Engineer: An arginine on a helix of our target, a secreted protein, faces a pair of acidic side chains on the antibody Fv. Numbering runs sequentially along each chain.

The target is: MTTYVITIPGTFLRDPSDDVRSALVRLLRPADPHHTSLGQQEDLDLLTVNDDNTFSIRLEVTADDSRNAEEDAKRTAASALREAGFAPDEAPLGPATVTGIDNQA

The starting Fv is: VH: EVQLVQSGAEVKKPGESLRISCKGSGYTFNLPRMEWVRQMPGKGLEWMGDIHLLTSSTNYSPSFQGHVTISADKSISTAYLQWSSLKASDTAMYYCARSDYSGTIAFAYWGQGTLVTVSS VL: DIVMTQTPLSLPVTPGEPASISCKSSQSLGGDDDPIQYLTWYLQKPGQSPQLLIYWASDRASGVPDRFSGSGSGTDFTLKISRVEAEDVGVYYCQNGFTKVPTFGQGTKLEIK

Predicted starting complex, target first:
Amino acid sequence: MTTYVITIPGTFLRDPSDDVRSALVRLLRPADPHHTSLGQQEDLDLLTVNDDNTFSIRLEVTADDSRNAEEDAKRTAASALREAGFAPDEAPLGPATVTGIDNQA
Amino acid sequence: EVQLVQSGAEVKKPGESLRISCKGSGYTFNLPRMEWVRQMPGKGLEWMGDIHLLTSSTNYSPSFQGHVTISADKSISTAYLQWSSLKASDTAMYYCARSDYSGTIAFAYWGQGTLVTVSS
Amino acid sequence: DIVMTQTPLSLPVTPGEPASISCKSSQSLGGDDDPIQYLTWYLQKPGQSPQLLIYWASDRASGVPDRFSGSGSGTDFTLKISRVEAEDVGVYYCQNGFTKVPTFGQGTKLEIK
């Protein structure tokens, strides 16, 4: 079982308010990469929103392999977005990518 | 375990008001949305609308906007579907449903249904 | 609103034989850069509430037998049953899971002949 840092890009097609951004961070916080030595070492942000409304979500996921980690991370991101009030077509996600591996015992 | 328990069957006359309920239990922290689905006798499923149980924010299908009211009482994890003036065409089975925690719009949990019969 | 069109509407099947149901959407059910296809399948057995079978076009819900499989992308989706059993009778619905208004297809009634 391996801990991965997964990066999931996306685009807000409806502008998120500051309150919505805060709610997203709160919903995603249990998987915050700052809870790993890799995430702390790189000071990785859980949610980054750019001026063009593109965003990146960075999550820590423990799974048997990278494919399961990517699927679990997408599900976590999709759940948080839905909970914050975004249907899939209002904040479409791009492909998940492994951007860190932290092999813990 | 997630469970959705709906109020009992109703027999009503045209013009009467009605509120039916759906009580949820076993929810995780992340899954507060409740959906309503109509099924007319012998017909298919029609999504009516949803509500966020914590914020009371609603979305309606255009076909049902202004015809029904969806509301909630978050203190008892209950959603309601309400008519101010029933029509015979409101005769149908009404289901509540809920998405799973995966964040997809896929209704993993369904109530047992409430049969509403409206006849003159 | 996305229109979901199922074919066939009625599907008589001999037990043990395969079955296939088509669902077409009026728009793509996936974002340009999102690899997820937001198409959902349900079964409503006689006298029962609907039950989730497949989500994300191809993922089986918990407890769904592996004789059920989903496929497709964009606007064209298929549900297959490799060997129909008596317990599979009922009405099958596809659903748009991509937009805020998650419309259903009109249903396909699967019957044992």

How do they meet?

Analyst: That arginine is target R82, which forms salt bridges with heavy E35 and D50, though heavy R33 puts a like charge nearby. The light chain covers target K74 and R75, P88 through E90, and the loop at L93. All structures here are modelled, and every statement about binding is a prediction drawn from the modelled interface, not a measurement.

Engineer: What does light F98→L do in CDR-L3?

Analyst: Predicted affinity falls. The phenylalanine rests against target P88 and D89, and its backbone hydrogen-bonds to that of D89. With leucine, no reliable pose emerges, so the broad ring may help seat this loop.

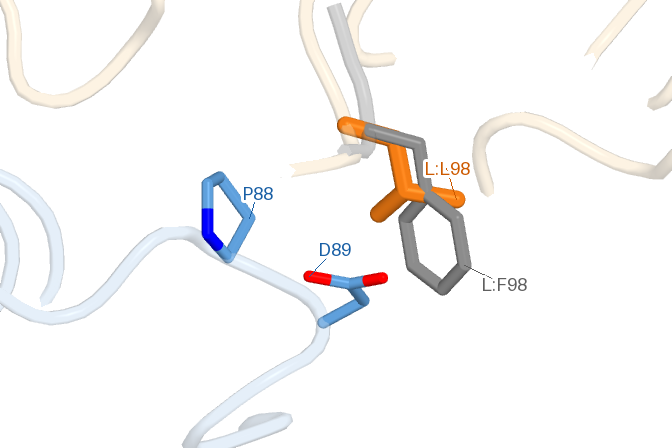
Light F98→L beside target P88 and D89, with the old side chain gray, the new one orange and target residues blue. Dashes in these pictures mark polar contacts in a single prediction; only those that persist from model to model count as bonds in the text.

Engineer: And light D33→F, in CDR-L1?

Analyst: Predicted affinity holds level. The aspartate only grazes target L93, G94 and P95, whereas the ring lies against G94 and P95. Elsewhere, heavy R33 trades its packing on target R82 for a hydrogen bond to the E83 backbone, and heavy E35 loses its salt bridge. Gains and losses may cancel, and the starting design remains the incumbent, our best so far.

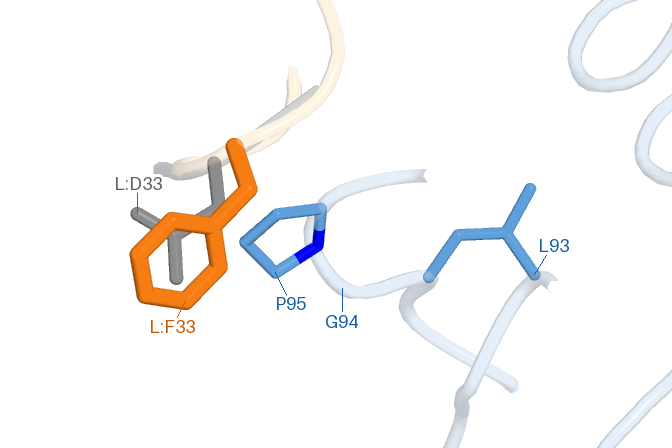
Light D33→F near target L93, G94 and P95, with the old binder laid onto the new pose.

Engineer: What about its neighbour, light D34→L?

Analyst: That is a poorer predicted binder. The aspartate lies against target L93 and hydrogen-bonds to its backbone through both side chain and main chain. Leucine cannot make the side-chain bond, which may be why its placement is uncertain.

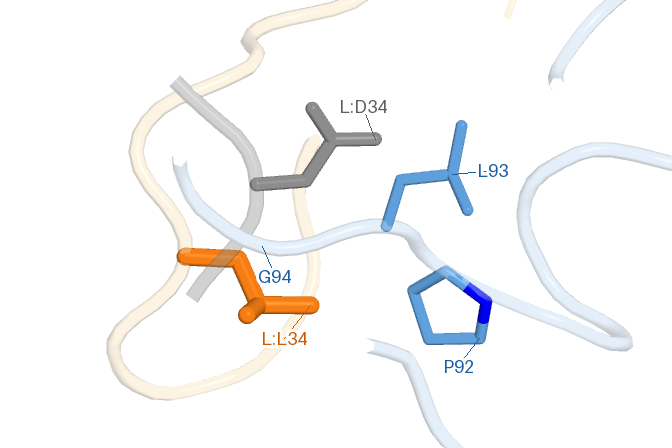
Light D34→L with target P92, L93 and G94.

Engineer: How does light K100→N fare in CDR-L3?

Analyst: It lowers predicted affinity. The lysine lies along target E90, a natural partner for a long, positive side chain. Asparagine is shorter and neutral, a plausible cause, but the variant has no dependable pose to inspect.

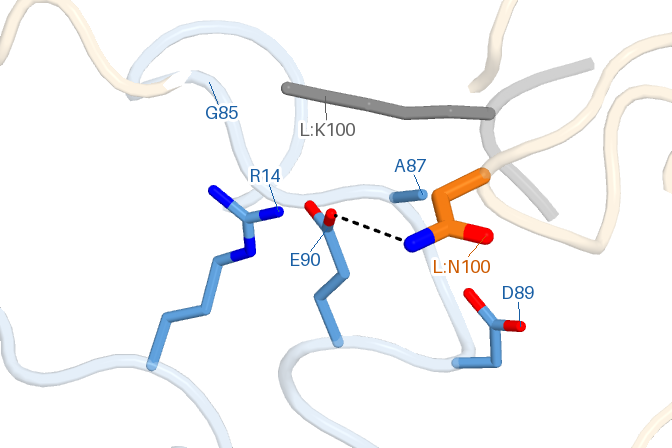
Light K100→N with nearby target residues, including D89 and E90.

Engineer: Suppose light D34→H comes together with light K100→G?

Analyst: The pair makes a poorer predicted binder, and the docking is unresolved. It removes the aspartate that holds target L93 and the lysine beside target E90. Both positions have already proved sensitive, but this step cannot divide the blame.

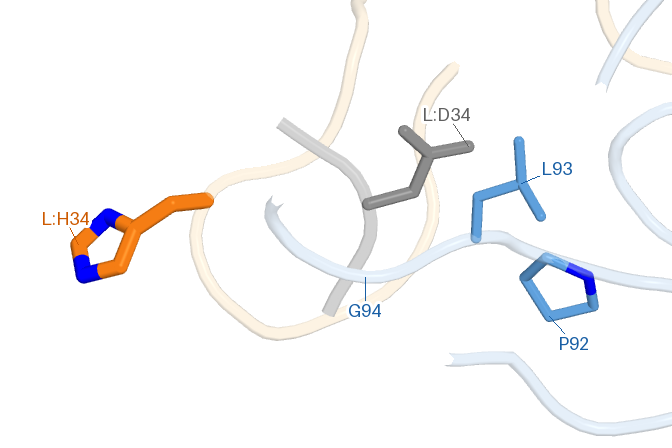
Light D34→H near target P92, L93 and G94, with the variant laid onto the earlier design's pose.

Engineer: On the heavy chain, what comes of F29→W in CDR-H1?

Analyst: Predicted affinity is essentially unchanged. The phenylalanine just brushes target L27, and the larger tryptophan finds no lasting contact. Heavy H52 gains a hydrogen bond to target E83, while heavy R33 stops leaning on R82. The incumbent stays.

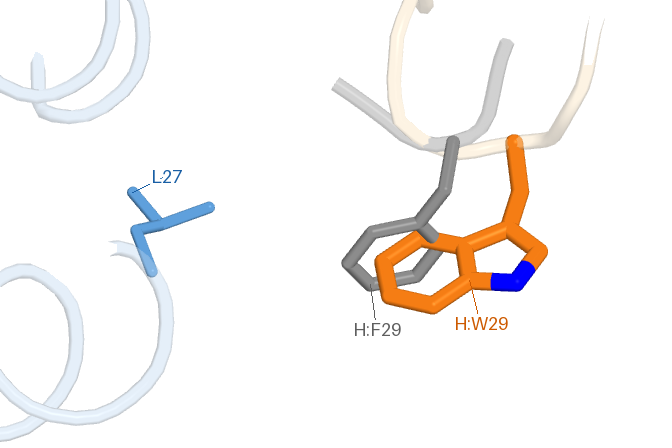
Heavy F29→W near target L27.

Engineer: And light D33→E with light F98→T?

Analyst: Together they lower predicted affinity, leaving no trustworthy pose. Light D33 is peripheral and tolerates phenylalanine, so I suspect the loss of the ring over target P88 and D89, though neither mutation is isolated here.

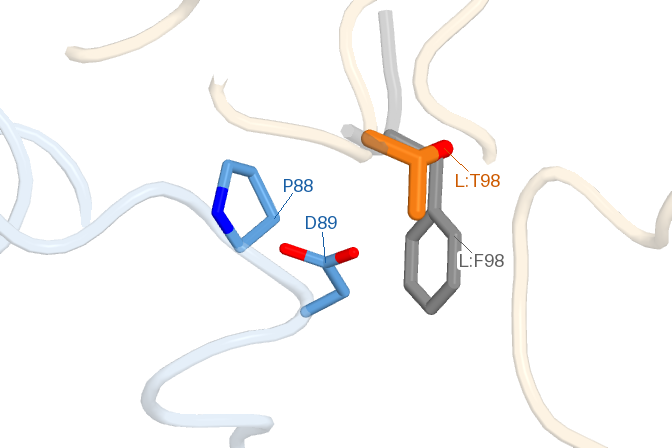
Light F98→T beside target P88 and D89.

Engineer: What happens with light G97→E in CDR-L3?

Analyst: It is about as good a predicted binder as the incumbent, and is not kept. Glycine hardly reaches target P88, while glutamate forms a salt bridge with target R82 and hydrogen-bonds to it through the main chain. Heavy S99 also bonds to target E83, and light I36 meets R75. But heavy E35 loses its bridge to R82, so the arginine may simply be swapping partners.

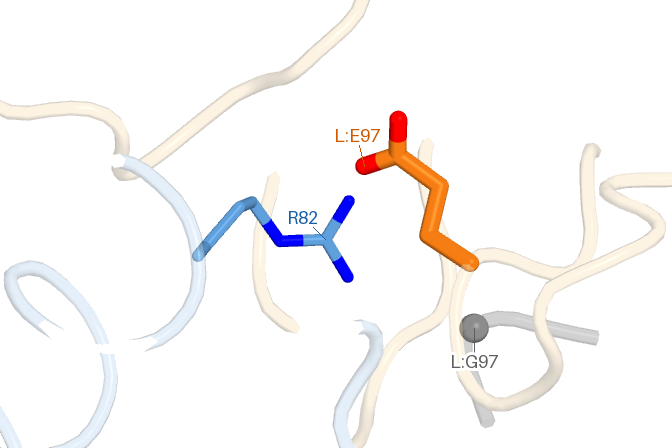
Light G97→E with target R82.

Engineer: How about heavy Y101→G, in CDR-H3?

Analyst: Predicted affinity rises, making this the new incumbent. Neither residue holds a steady contact with the target, and the gain appears elsewhere, with light I36 settling against target R75. Shedding bulk or freeing the loop might ease the fit, but the contacts do not establish why.

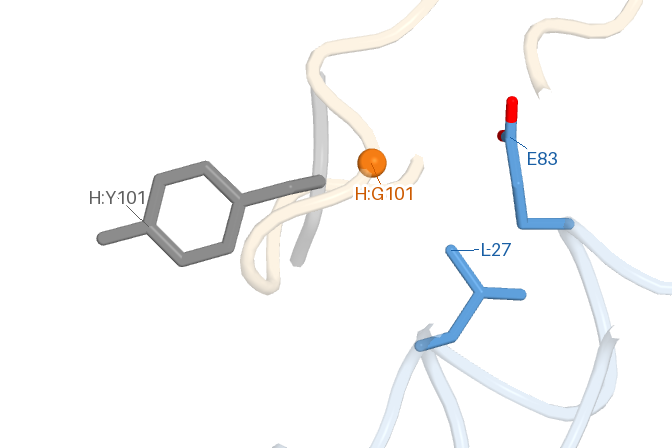
Heavy Y101→G near target L27 and E83, with the old binder laid onto the new pose.

Engineer: From there, what do heavy G101→W and light K100→F do?

Analyst: Predicted affinity falls sharply, and the complex cannot be placed with confidence. In the incumbent, light K100 forms a salt bridge with target E90, which phenylalanine cannot do, and tryptophan puts bulk back into CDR-H3. Either or both could be responsible.

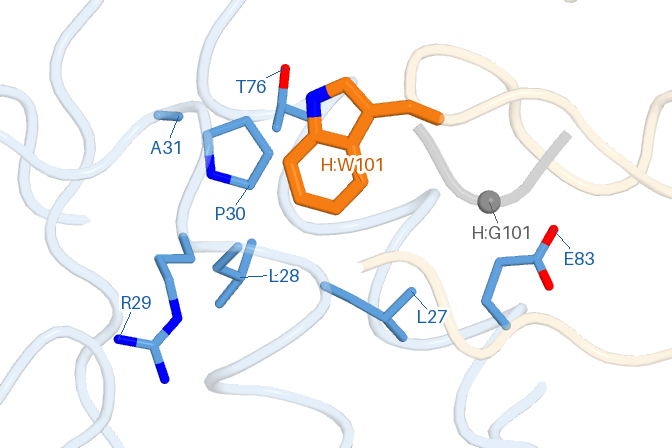
Heavy G101→W with surrounding target residues, including L27, T76 and E83.

Engineer: What does light F98→L do on this incumbent?

Analyst: It is again a poorer predicted binder, now with a readable pose. Phenylalanine spans target P88 and D89, while leucine keeps only P88. That supports the idea that the ring's reach matters.

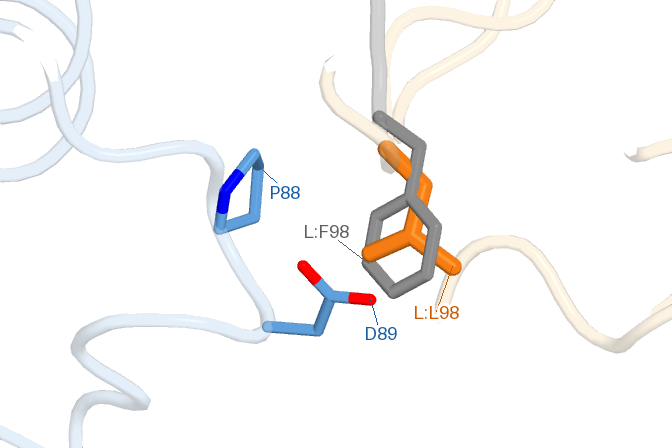
Light F98→L with target P88 and D89.

Engineer: And heavy R33→K, in CDR-H1, combined with light G97→H?

Analyst: This is a far better predicted binder and becomes the incumbent. Like the arginine, the lysine lies against target E83 and keeps a positive charge near R82. The histidine's main chain hydrogen-bonds to target R82, where glycine only skimmed P88. Glutamate made that bond too without a net gain, so the bond alone is an incomplete explanation. The credit belongs to the pair.

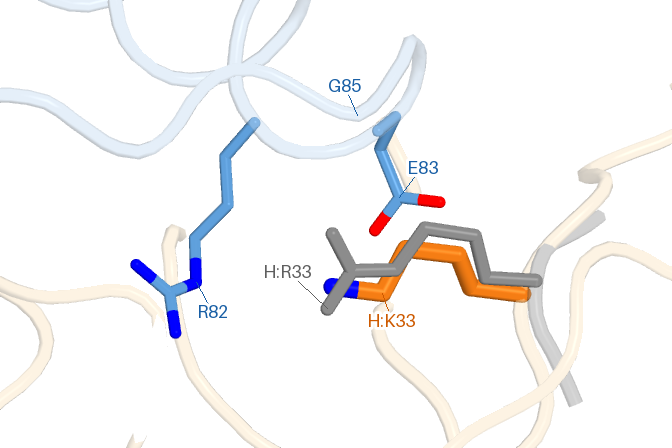
Heavy R33→K with target R82, E83 and G85.

Engineer: What about light G31→Y, in CDR-L1?

Analyst: Predicted affinity rises, and the mutation is carried forward. Glycine has no lasting contact, whereas tyrosine lies against target P88 and P92 and hydrogen-bonds to the P88 backbone. Prolines offer good surfaces for an aromatic ring, and the hydroxyl probably helps fix it there. Further hydrogen bonds appear from heavy K33 to the target R82 backbone, and from the main chains of heavy I105 and light K100 to target S79 and R82, respectively.

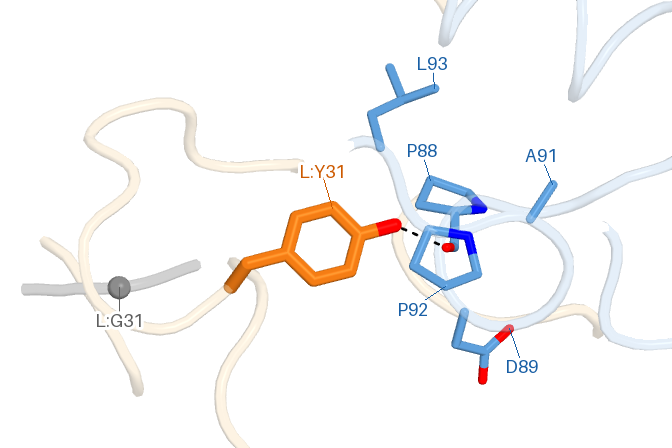
Light G31→Y near target P88, P92 and neighbouring residues, with the old binder laid onto the new pose.

Engineer: What does heavy D100→E change in CDR-H3?

Analyst: Predicted affinity stays about the same. Neither acid engages the target steadily, so the extra length seems to have little to act on. Light H97 now rests against target R82, but the incumbent stands.

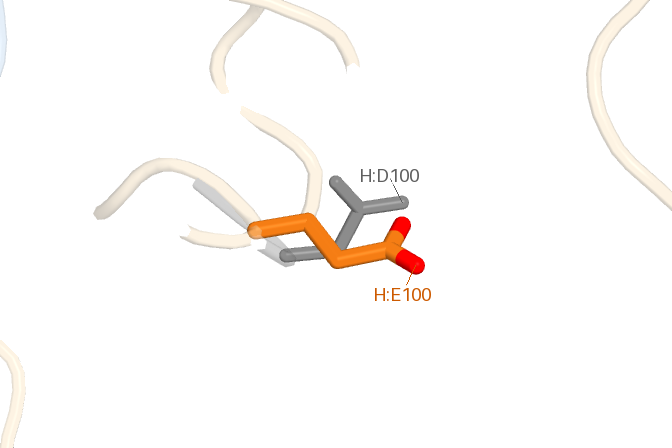
Heavy D100→E, with no target residue close enough to be drawn.

Engineer: And light V101→L, in CDR-L3?

Analyst: It is neither a better nor a poorer predicted binder, so valine stays. Both side chains sit at the fringe of target R82, and the larger one adds no real contact.

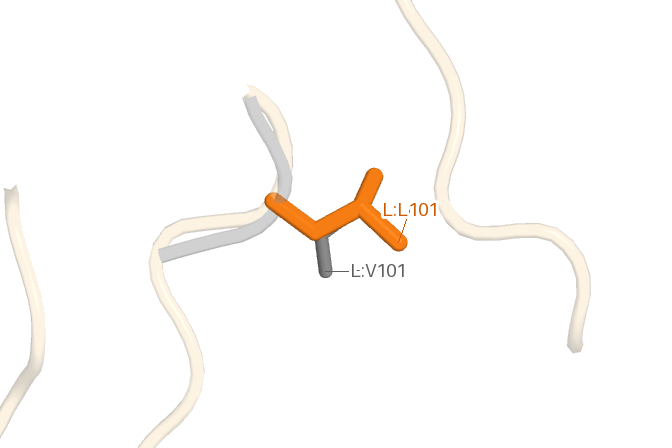
Light V101→L, with no target residue near enough to show.

Engineer: How does light Y38→L fare in CDR-L1?

Analyst: Predicted affinity falls. Tyrosine stretches between target A78 on the helix and P88, while leucine reaches only P88. Heavy I105 picks up A78, and light Y31 picks up target K74 and L93. However, heavy P32 loses target E83, heavy T55 loses D19, and heavy I105 loses its hydrogen bond to S79. The ring may therefore help position both chains.

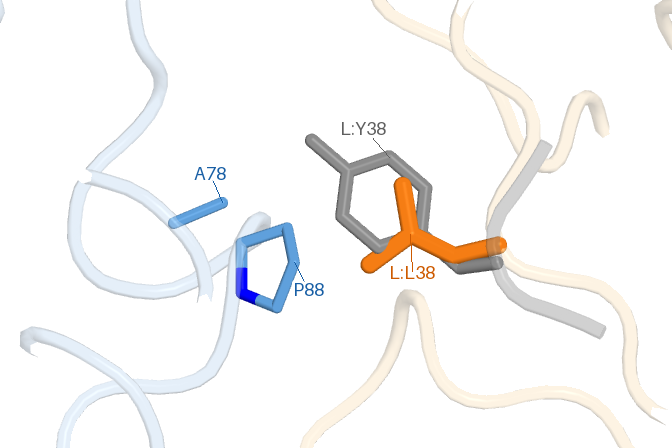
Light Y38→L with target A78 and P88.

Engineer: What comes of heavy P32→R, in CDR-H1?

Analyst: There is no clear shift in predicted affinity, and proline stays. It nestles against target L27 and E83, while arginine merely grazes them, forming no salt bridge despite the nearby acid. Heavy I105 loses its bond to target S79, and a new contact between heavy L31 and target R26 may compensate.

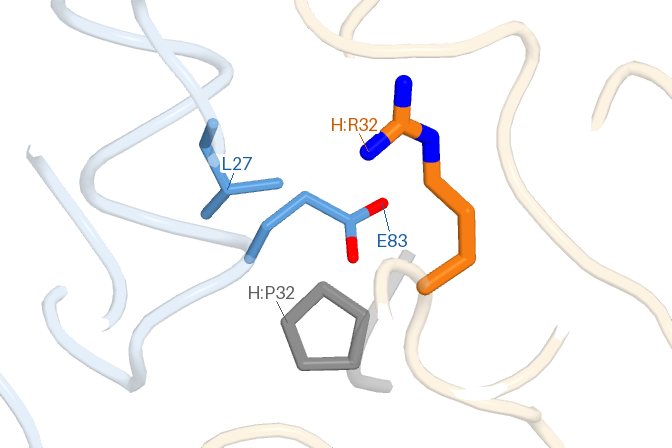
Heavy P32→R with target L27 and E83.

Engineer: Which design comes out best overall?

Analyst: The one carrying heavy R33→K and Y101→G with light G31→Y and G97→H. It is a far better predicted binder than the start, and its interface is modelled with confidence.

Its sequence is: VH: EVQLVQSGAEVKKPGESLRISCKGSGYTFNLPKMEWVRQMPGKGLEWMGDIHLLTSSTNYSPSFQGHVTISADKSISTAYLQWSSLKASDTAMYYCARSDGSGTIAFAYWGQGTLVTVSS VL: DIVMTQTPLSLPVTPGEPASISCKSSQSLGYDDDPIQYLTWYLQKPGQSPQLLIYWASDRASGVPDRFSGSGSGTDFTLKISRVEAEDVGVYYCQNHFTKVPTFGQGTKLEIK

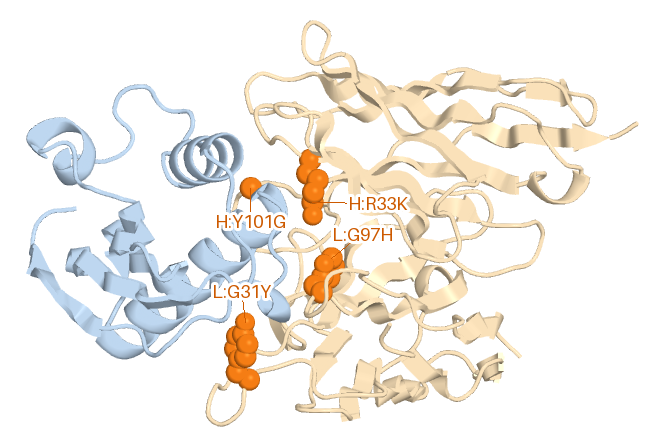
The whole final complex, with the target pale blue, the binder pale orange and side chains that differ from the start as orange spheres.

Engineer: So what does this target want from a binder?

Analyst: The predictions favor aromatic rings around target P88: light Y31 reaching P92, light Y38 reaching A78, and light F98 reaching D89. They favor keeping lysine at light 100 beside target E90, and aspartate at light 34, which pairs with target K74 in the final model. Target R75 meets light I36, W56 and D59, although no step tests those.

Target R82 ends up held by main-chain hydrogen bonds from light H97, T99 and K100, with heavy K33 bonding to its backbone. Heavy K33 and light H97 are favored as a pair. CDR-H3 meets target S79 through its main chain, and does better with glycine than tyrosine at heavy 101.

The predictions argue against shrinking the rings at light 38 and 98, or removing the charges at light 34 and 100. Larger side chains at the margins, such as heavy 29 and light 101, bring no predicted gain, and neither does a new salt bridge to target R82 that comes at the cost of an existing one.